Engineer: The target is an ArnR1-like winged helix-turn-helix domain-containing protein from Thermocladium: MEHVVQHVLTVLQFNSAVSKEHSIRVRDLARLINMGEDELRRIINDLSSNGYVELIDDAVFLTRKGMMRVMSKFS

The starting design is a 90-residue minibinder: SSRRERLLEQIEEAIEEIESAVNDLDPDSDDAEFLSEVLRYLRRIFDKWEGSDVSEEEIEEFLHFVAFVFRYAAAAAEAARRAAAAARRA

Computed backbone of the complex, before any changes:
Amino acid sequence: MEHVVQHVLTVLQFNSAVSKEHSIRVRDLARLINMGEDELRRIINDLSSNGYVELIDDAVFLTRKGMMRVMSKFS
Amino acid sequence: SSRRERLLEQIEEAIEEIESAVNDLDPDSDDAEFLSEVLRYLRRIFDKWEGSDVSEEEIEEFLHFVAFVFRYAAAAAEAARRAAAAARRA
């Protein structure tokens, strides 16, 4: 759980997916991570409920809280 | 190693560039507040790592994150400069 959450957030950060304009479609993100779309949607919904990402028009981007979460791994 | 030293130098330089970009922002703006907090954490992490035996792989990941923050901060500073220029012409 924690490992896959960190991986999703890190991939968003690596791709600079930090706004609606630079968001990544769930389908494309699933390909990048090599994960099934249904499984990824469940993870994204959980991340969104915690404020780490936003899901808009089937595309996802990292929030400021999400960026802090990615940074925390270096602490 | 000299590669480790170069990576750490790149991180330090990028942190300085982030600070410069943040100084160009309105200090009361949401961007300045957020990036100032991020900058405090980056400096703390860098200071901790400079004297440790953290792997080159971890240093490279951190450099990538710092470079990402720099691009974010530079974009915010550019937008602020454009807004200021537009206001002077209005």

Where do they meet?

Analyst: Binder helices 2 and 3 cover a hydrophobic patch around target Met67, Met68, Val70, Met71 and Phe74, bordered by target Arg64 and Lys73. Helix 3 also reaches target Gln13, Phe14 and Val18. None of these binders has been made or tested, so all structures and outcomes are predictions. Residues belong to the binder unless assigned to the target.

Engineer: What is your verdict on p.Glu58Phe, p.Ala79Arg and p.Arg89Asn: help, hindrance or neither?

Analyst: A predicted help, and this variant becomes the baseline. Glu58 only grazes target Phe74, whereas Phe58 rests against it. Positions 79 and 89 make no lasting contact, so the aromatic pairing is the likeliest cause, though it is not isolated.

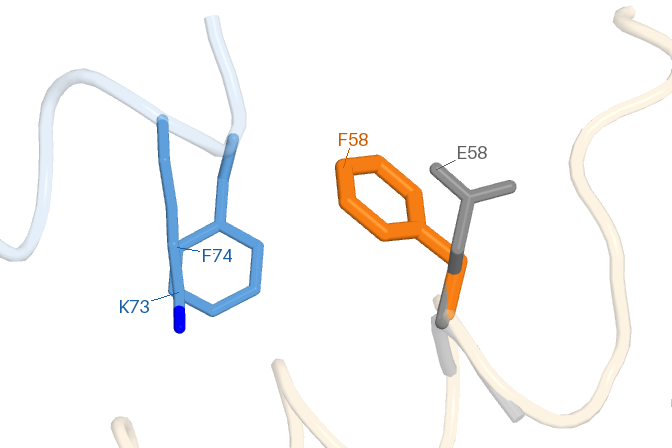
Substitution p.Glu58Phe near target Lys73 and Phe74, with the old side chain gray, the new one orange and target residues blue. Here and below, any dashes link polar atoms that lie close in one sampled model; the description keeps to bonds found in a majority of the models.

Engineer: Against that baseline, do p.Leu8Phe, p.Tyr41Gln and p.Tyr72Ile improve binding?

Analyst: Yes, predicted binding improves, and all three carry forward. Gln41 keeps target Met71 but loses target Met68. Ile72 keeps target Met67, giving up target Val18 and a hydrogen bond to target Arg64. Phe8 is outside the interface. Arg44 gains a hydrogen bond to target Ser75, but the contacts hardly explain the improvement.

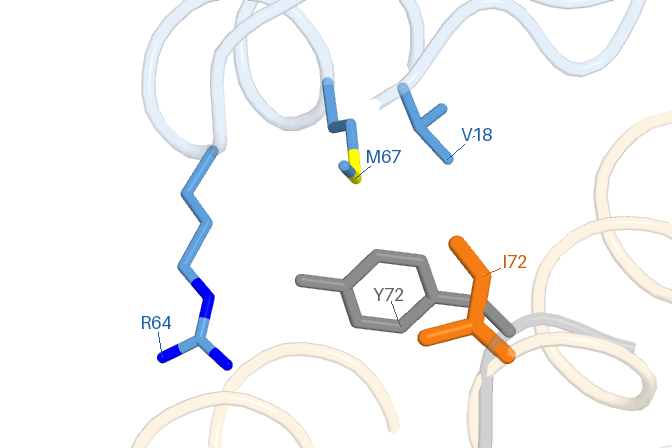
Substitution p.Tyr72Ile with target Val18, Arg64 and Met67.

Engineer: Are p.Asp31Asn, p.Leu42Ala, p.Arg44Lys and p.Phe65Leu an upgrade?

Analyst: No, a large predicted downgrade. Leu65 loses target Gln13 and Phe74, and Ala42 scarcely reaches target Met71, so the smaller side chains probably underfill the interface. The salt bridge to target Arg64 also becomes a hydrogen bond, and Lys44 leaves target Ser75.

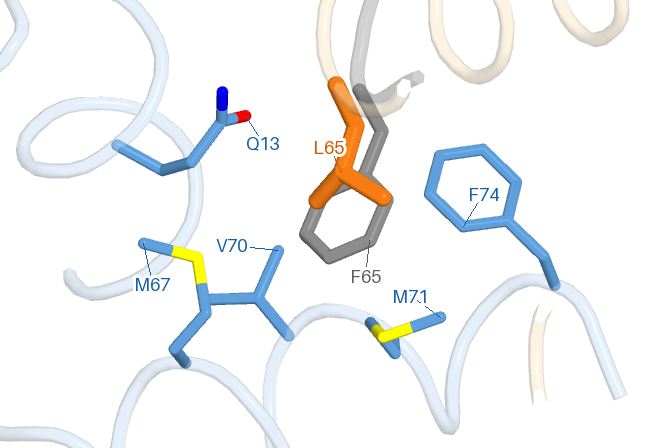
Substitution p.Phe65Leu with target Gln13, Val70, Met71 and Phe74.

Engineer: Do p.Glu19Gln, p.Asp31Asn, p.Trp49His and p.Phe58Met strengthen binding?

Analyst: No, modelled binding stays about the same, and the baseline stands. His49 loses tryptophan's packing against target Phe74 but keeps the hydrogen bond to its backbone, while Met58 still covers that residue. Gln19 is off the interface. Asn31 hydrogen-bonds to target Arg64, suggesting the salt bridge is dispensable.

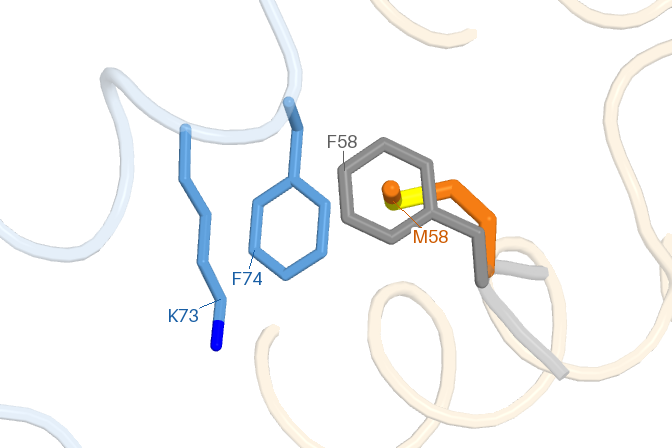
Substitution p.Phe58Met beside target Lys73 and Phe74.

Engineer: How do p.Leu42Phe, p.Phe62Tyr and p.Phe68Met alter recognition?

Analyst: Predicted recognition worsens sharply. Met68 retains target Gln13 and Met67 but loses target Val18. Positions 42 and 62 still meet target Met71 and Phe74, respectively. Either the missing ring at 68 or crowding by the larger replacements could be responsible.

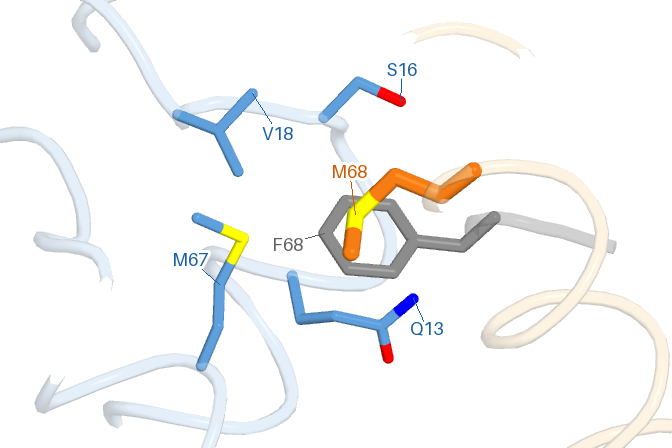
Substitution p.Phe68Met with target Gln13, Ser16, Val18 and Met67.

Engineer: Assess whether p.Lys48Arg, p.Ile72Tyr and p.Ala75Met damage binding.

Analyst: They don't; computed binding is stable, and the baseline stays. Tyr72 regains target Val18 and Arg64, Arg48 settles against target Ser75, and Met75 brushes target Val18 and His22. Trp49 loses its hydrogen bond to target Phe74. Added contacts need not bring a net gain.

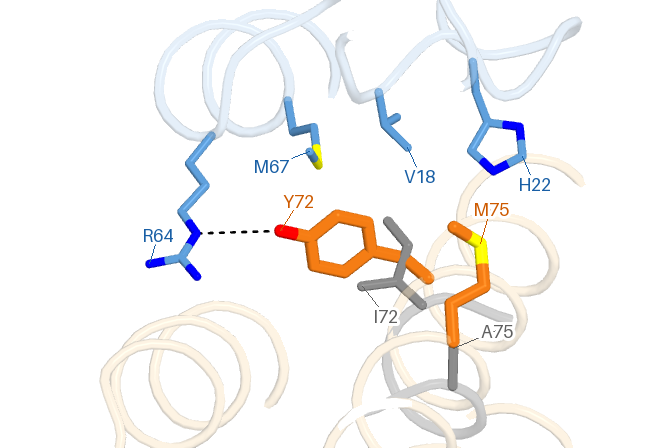
Substitutions p.Ile72Tyr and p.Ala75Met with target Val18, His22, Arg64 and Met67.

Engineer: Do p.Val38Ala, p.Asp53Asn and p.Arg82Glu help or hinder?

Analyst: Neither, by prediction, so they are not kept. Ala38 largely withdraws from target Met71, while Ile45 picks up that residue, perhaps compensating. Positions 53 and 82 have no lasting target contact, though Arg79 now lies near the similarly charged target Arg64.

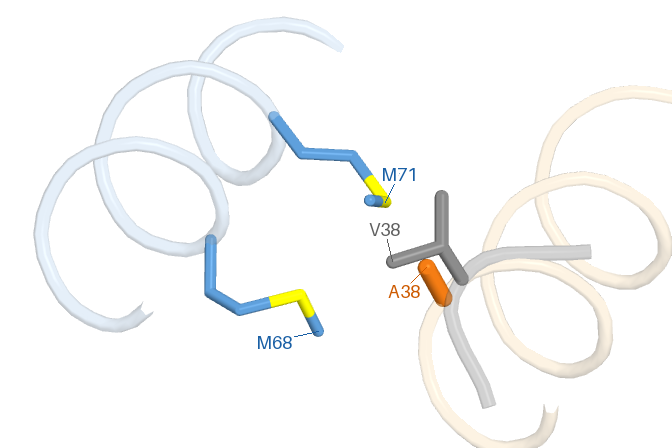
Substitution p.Val38Ala beside target Met68 and Met71.

Engineer: Compared with the baseline, is binding improved by p.Val38Ala, p.Val69Met and p.Ile72Tyr?

Analyst: No, predicted binding is on a par, leaving the baseline unchanged. Ala38 again recedes as Ile45 meets target Met71, and Gln41 shifts to target Met68. Met69 makes no persistent contact. Tyr72 restores its hydrogen bond to target Arg64 without evident benefit.

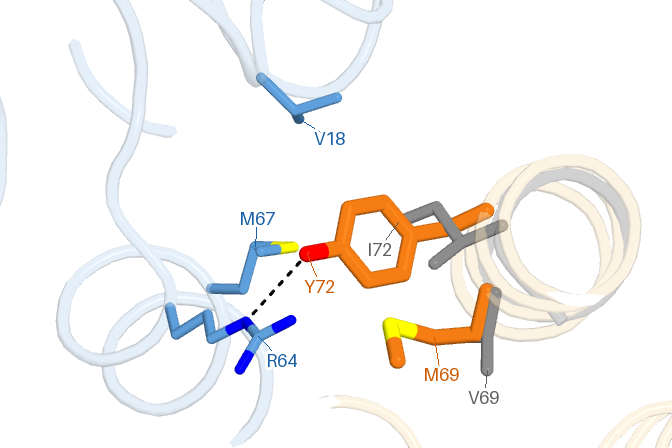
Substitutions p.Ile72Tyr and p.Val69Met with target Val18, Arg64 and Met67.

Engineer: Is the variant with p.Leu42Ala, p.Phe58Ile, p.Phe65Leu and p.Phe68Met an upgrade?

Analyst: No, a steep computed downgrade. Ala42 nearly loses target Met71, Leu65 loses target Val70, and Trp49 drops its hydrogen bond. Ile58 and Met68 keep their partners. Smaller or more flexible side chains may touch the same residues as rings do while filling the space less well.

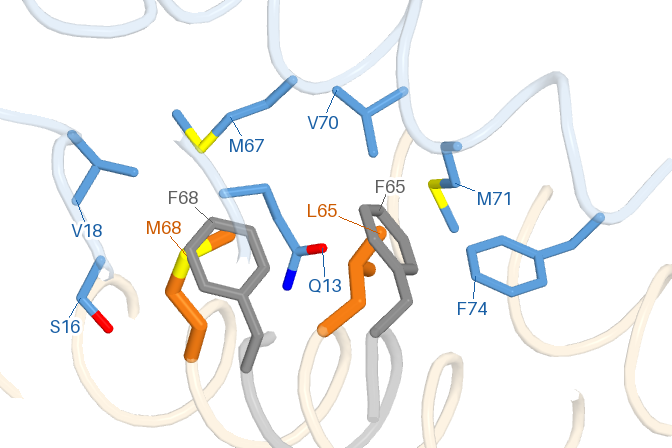
Substitutions p.Phe65Leu and p.Phe68Met with target Gln13, Val18, Met67, Val70, Met71 and Phe74.

Engineer: Is binding strengthened by p.Asp31Phe, p.Arg44Phe, p.Phe65Met and p.Phe68Met?

Analyst: No, it is expected to get much weaker. Met65 keeps its partners, but Met68 abandons target Gln13, Val18 and Met67 for target Phe14. Phe31 trades the salt bridge for contact with target Val18 and Ser19, and Phe44 loses target Ser75. The new rings apparently cannot make up for the disrupted packing.

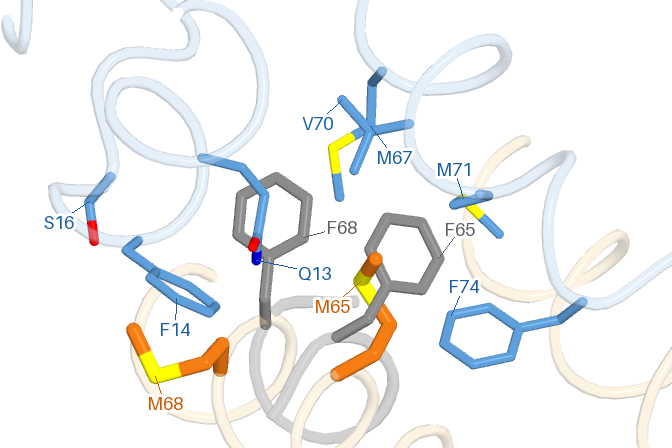
Substitutions p.Phe65Met and p.Phe68Met with target Gln13, Phe14, Met67, Val70, Met71 and Phe74.

Engineer: What happens to recognition with p.Phe34Thr, p.Glu37Met, p.Glu61Lys and p.Phe68Tyr?

Analyst: It worsens greatly in the prediction. The binder cannot be placed reliably, so its new contacts are unknown. In the baseline, Phe34 covers target Arg64, Met67 and Met68, and Glu61 pairs with target Lys73. Removing that ring and reversing that charge could both hurt, as could burying a hydroxyl at 68.

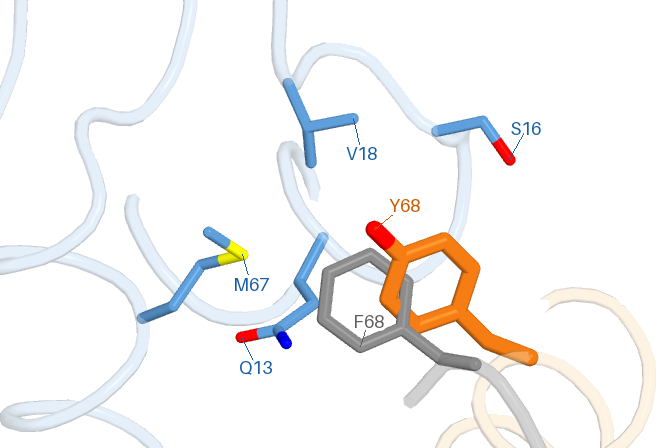
Substitution p.Phe68Tyr with target Gln13, Ser16, Val18 and Met67.

Engineer: Assess whether p.Val38Ala, p.Arg44Glu and p.His64Gly harm binding.

Analyst: They don't; modelled binding holds steady, and so does the baseline. Glu44 loses the hydrogen bond to target Ser75. Gly64 gives up one to target Gln13, along with packing against target Phe14. Both bonds therefore look optional. Ile45 again reaches target Met71 as Ala38 retreats.

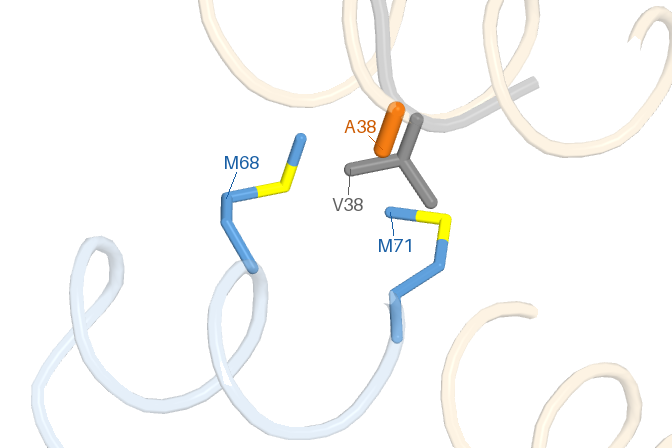
Substitution p.Val38Ala near target Met68 and Met71.

Engineer: What is your verdict on p.Phe34Gly, p.Glu37Met and p.Phe65Leu?

Analyst: A major predicted hindrance. No dependable bound arrangement emerges. Baseline Glu37 only skims target Met68, so suspicion falls on losing the rings that together cover target Met67, Met68, Met71 and Phe74. Glycine may also loosen helix 2.

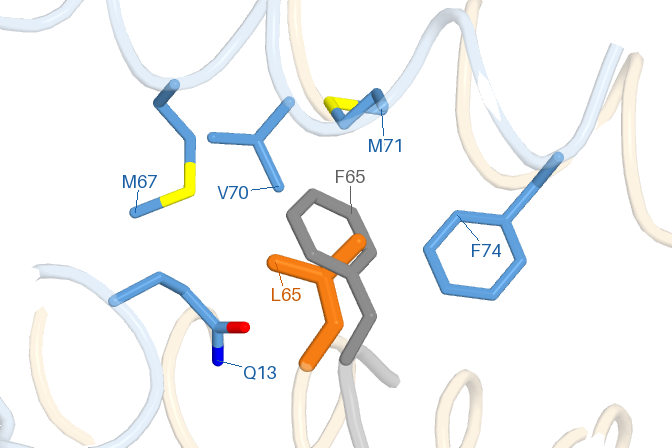
Substitution p.Phe65Leu with target Gln13, Met67, Val70, Met71 and Phe74.

Engineer: Do p.Arg44Gln, p.Lys48Tyr and p.Ile72Pro improve on the baseline?

Analyst: No, predicted binding declines heavily. Positions 44 and 48 lose touch with target Ser75, and Pro72 leaves target Met67. Since losing the Arg44 bond is tolerated elsewhere, proline is the main suspect: it lacks a backbone amide hydrogen and may distort helix 3.

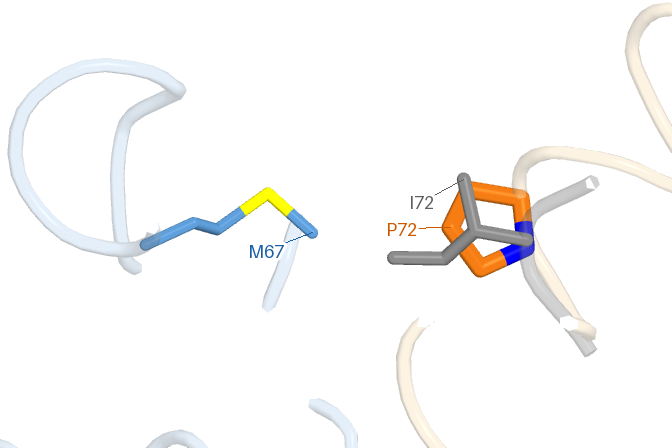
Substitution p.Ile72Pro beside target Met67.

Engineer: Are p.Phe58Met, p.His64Met, p.Phe65Ser and p.Phe68Leu an upgrade?

Analyst: No, a severe modelled downgrade. Ser65 hydrogen-bonds to target Gln13 but loses target Val70 and Met71, while Leu68 exchanges target Met67 for target Ser16. Met58 and the loss of His64 are tolerated in other variants, which points to reduced hydrophobic coverage at 65 and 68.

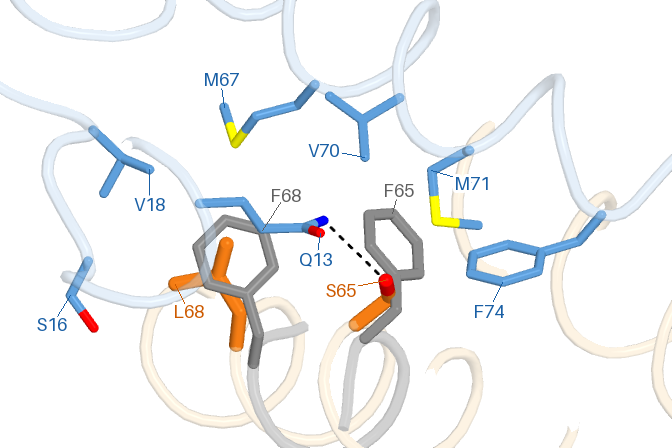
Substitutions p.Phe68Leu and p.Phe65Ser with target Gln13, Ser16, Met67, Val70 and Met71.

Engineer: Do p.Phe34Gln, p.Lys48Tyr and p.Phe58Leu strengthen binding?

Analyst: No, computed binding gets far weaker. Gln34 keeps target Arg64 but loses target Met67 and Met68, and Ile72 also leaves target Met67. Leu58 still meets target Phe74, and Tyr48 sheds only a marginal contact. A polar amide at 34 probably suits the methionine surface poorly.

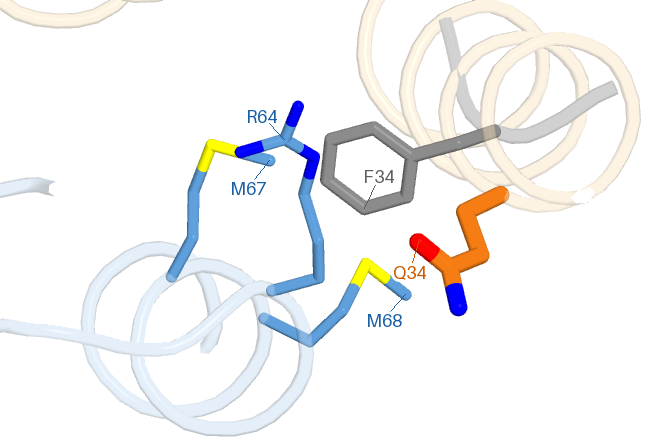
Substitution p.Phe34Gln with target Arg64, Met67 and Met68.

Engineer: How do p.Val38Ala, p.Trp49Met, p.Val69Met and p.Ala75Met alter recognition?

Analyst: Predicted recognition improves, making this the baseline. Ile45 gains target Met71 and Ile72 gains target Val18. Yet Ala38 only grazes the target, Met49 loses the hydrogen bond and most packing with target Phe74, and Met69 and Met75 make no lasting contact. The helices may settle better, but no single substitution can take the credit.

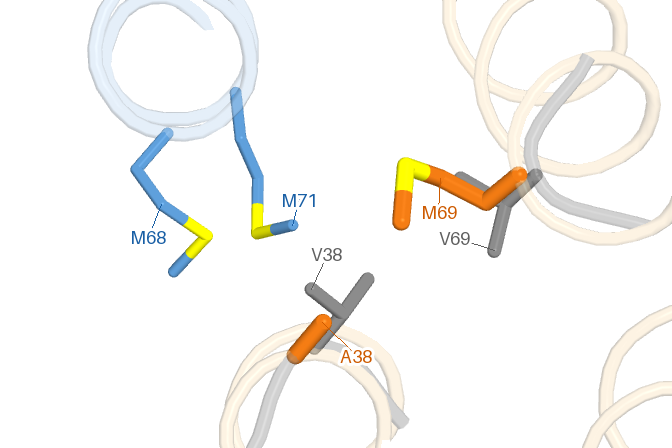
Substitutions p.Val38Ala and p.Val69Met with target Met68 and Met71.

Engineer: Assess whether p.His64Gly, p.Phe70His and p.Ile72Tyr damage binding.

Analyst: They don't; expected binding is stable, and the baseline remains. Gly64 loses target Phe14 and the hydrogen bond to target Gln13, while Tyr72 adds one to target Arg64. His70 is off the interface. These changes may be minor or may cancel.

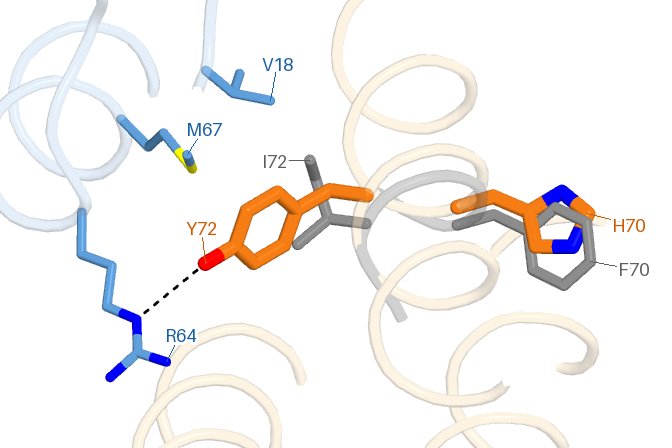
Substitutions p.Ile72Tyr and p.Phe70His with target Val18, Arg64 and Met67.

Engineer: Are p.Phe34Leu, p.Leu42Phe and p.Phe58Pro a help, a hindrance or neither?

Analyst: A large hindrance to predicted binding. Leu34 loses target Met67, and Pro58 scarcely reaches target Phe74 and may disturb helix 3. Phe42 still meets target Met71 but could crowd it. A backbone hydrogen bond gained between Asp30 and target Arg64 does not rescue the variant.

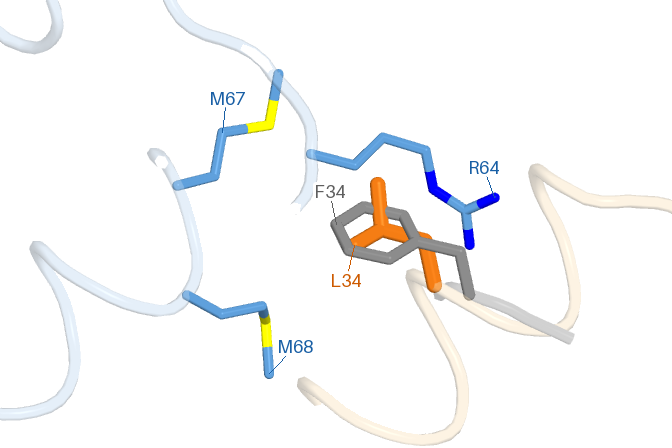
Substitution p.Phe34Leu with target Arg64, Met67 and Met68.

Engineer: Which design is best overall?

Analyst: The one combining p.Leu8Phe, p.Val38Ala, p.Tyr41Gln, p.Trp49Met, p.Glu58Phe, p.Val69Met, p.Tyr72Ile, p.Ala75Met, p.Ala79Arg and p.Arg89Asn. It is predicted to bind far better than the start, with a confidently modelled interface. Its sequence is: SSRRERLFEQIEEAIEEIESAVNDLDPDSDDAEFLSEALRQLRRIFDKMEGSDVSEEFIEEFLHFVAFMFRIAAMAAERARRAAAAARNA

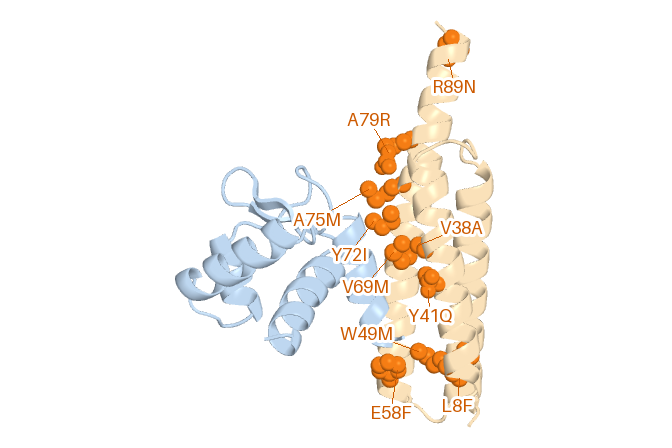
The whole final complex, with the target pale blue, the binder pale orange and side chains differing from the start as orange spheres.

Engineer: What does this target want from a binder?

Analyst: The predictions favor phenylalanines across its hydrophobic patch: Phe34 on target Arg64, Met67 and Met68; Phe65 on target Gln13, Val70, Met71 and Phe74; and Phe68 on target Gln13, Val18 and Met67. Every variant replacing one of these, or Leu42 against target Met71, fares far worse, although always alongside other substitutions.

Around that core, they favor hydrophobic Ile45, Phe58 and Phe62 surrounding target Phe74, with methionine tolerated at 58, and isoleucine or tyrosine at 72. The Asp31 salt bridge and the hydrogen bonds from positions 44, 49, 64 and 72 appear optional. The changes to avoid, by these predictions, are smaller or more polar replacements for the central rings, alanine or phenylalanine at 42, and proline in helix 3.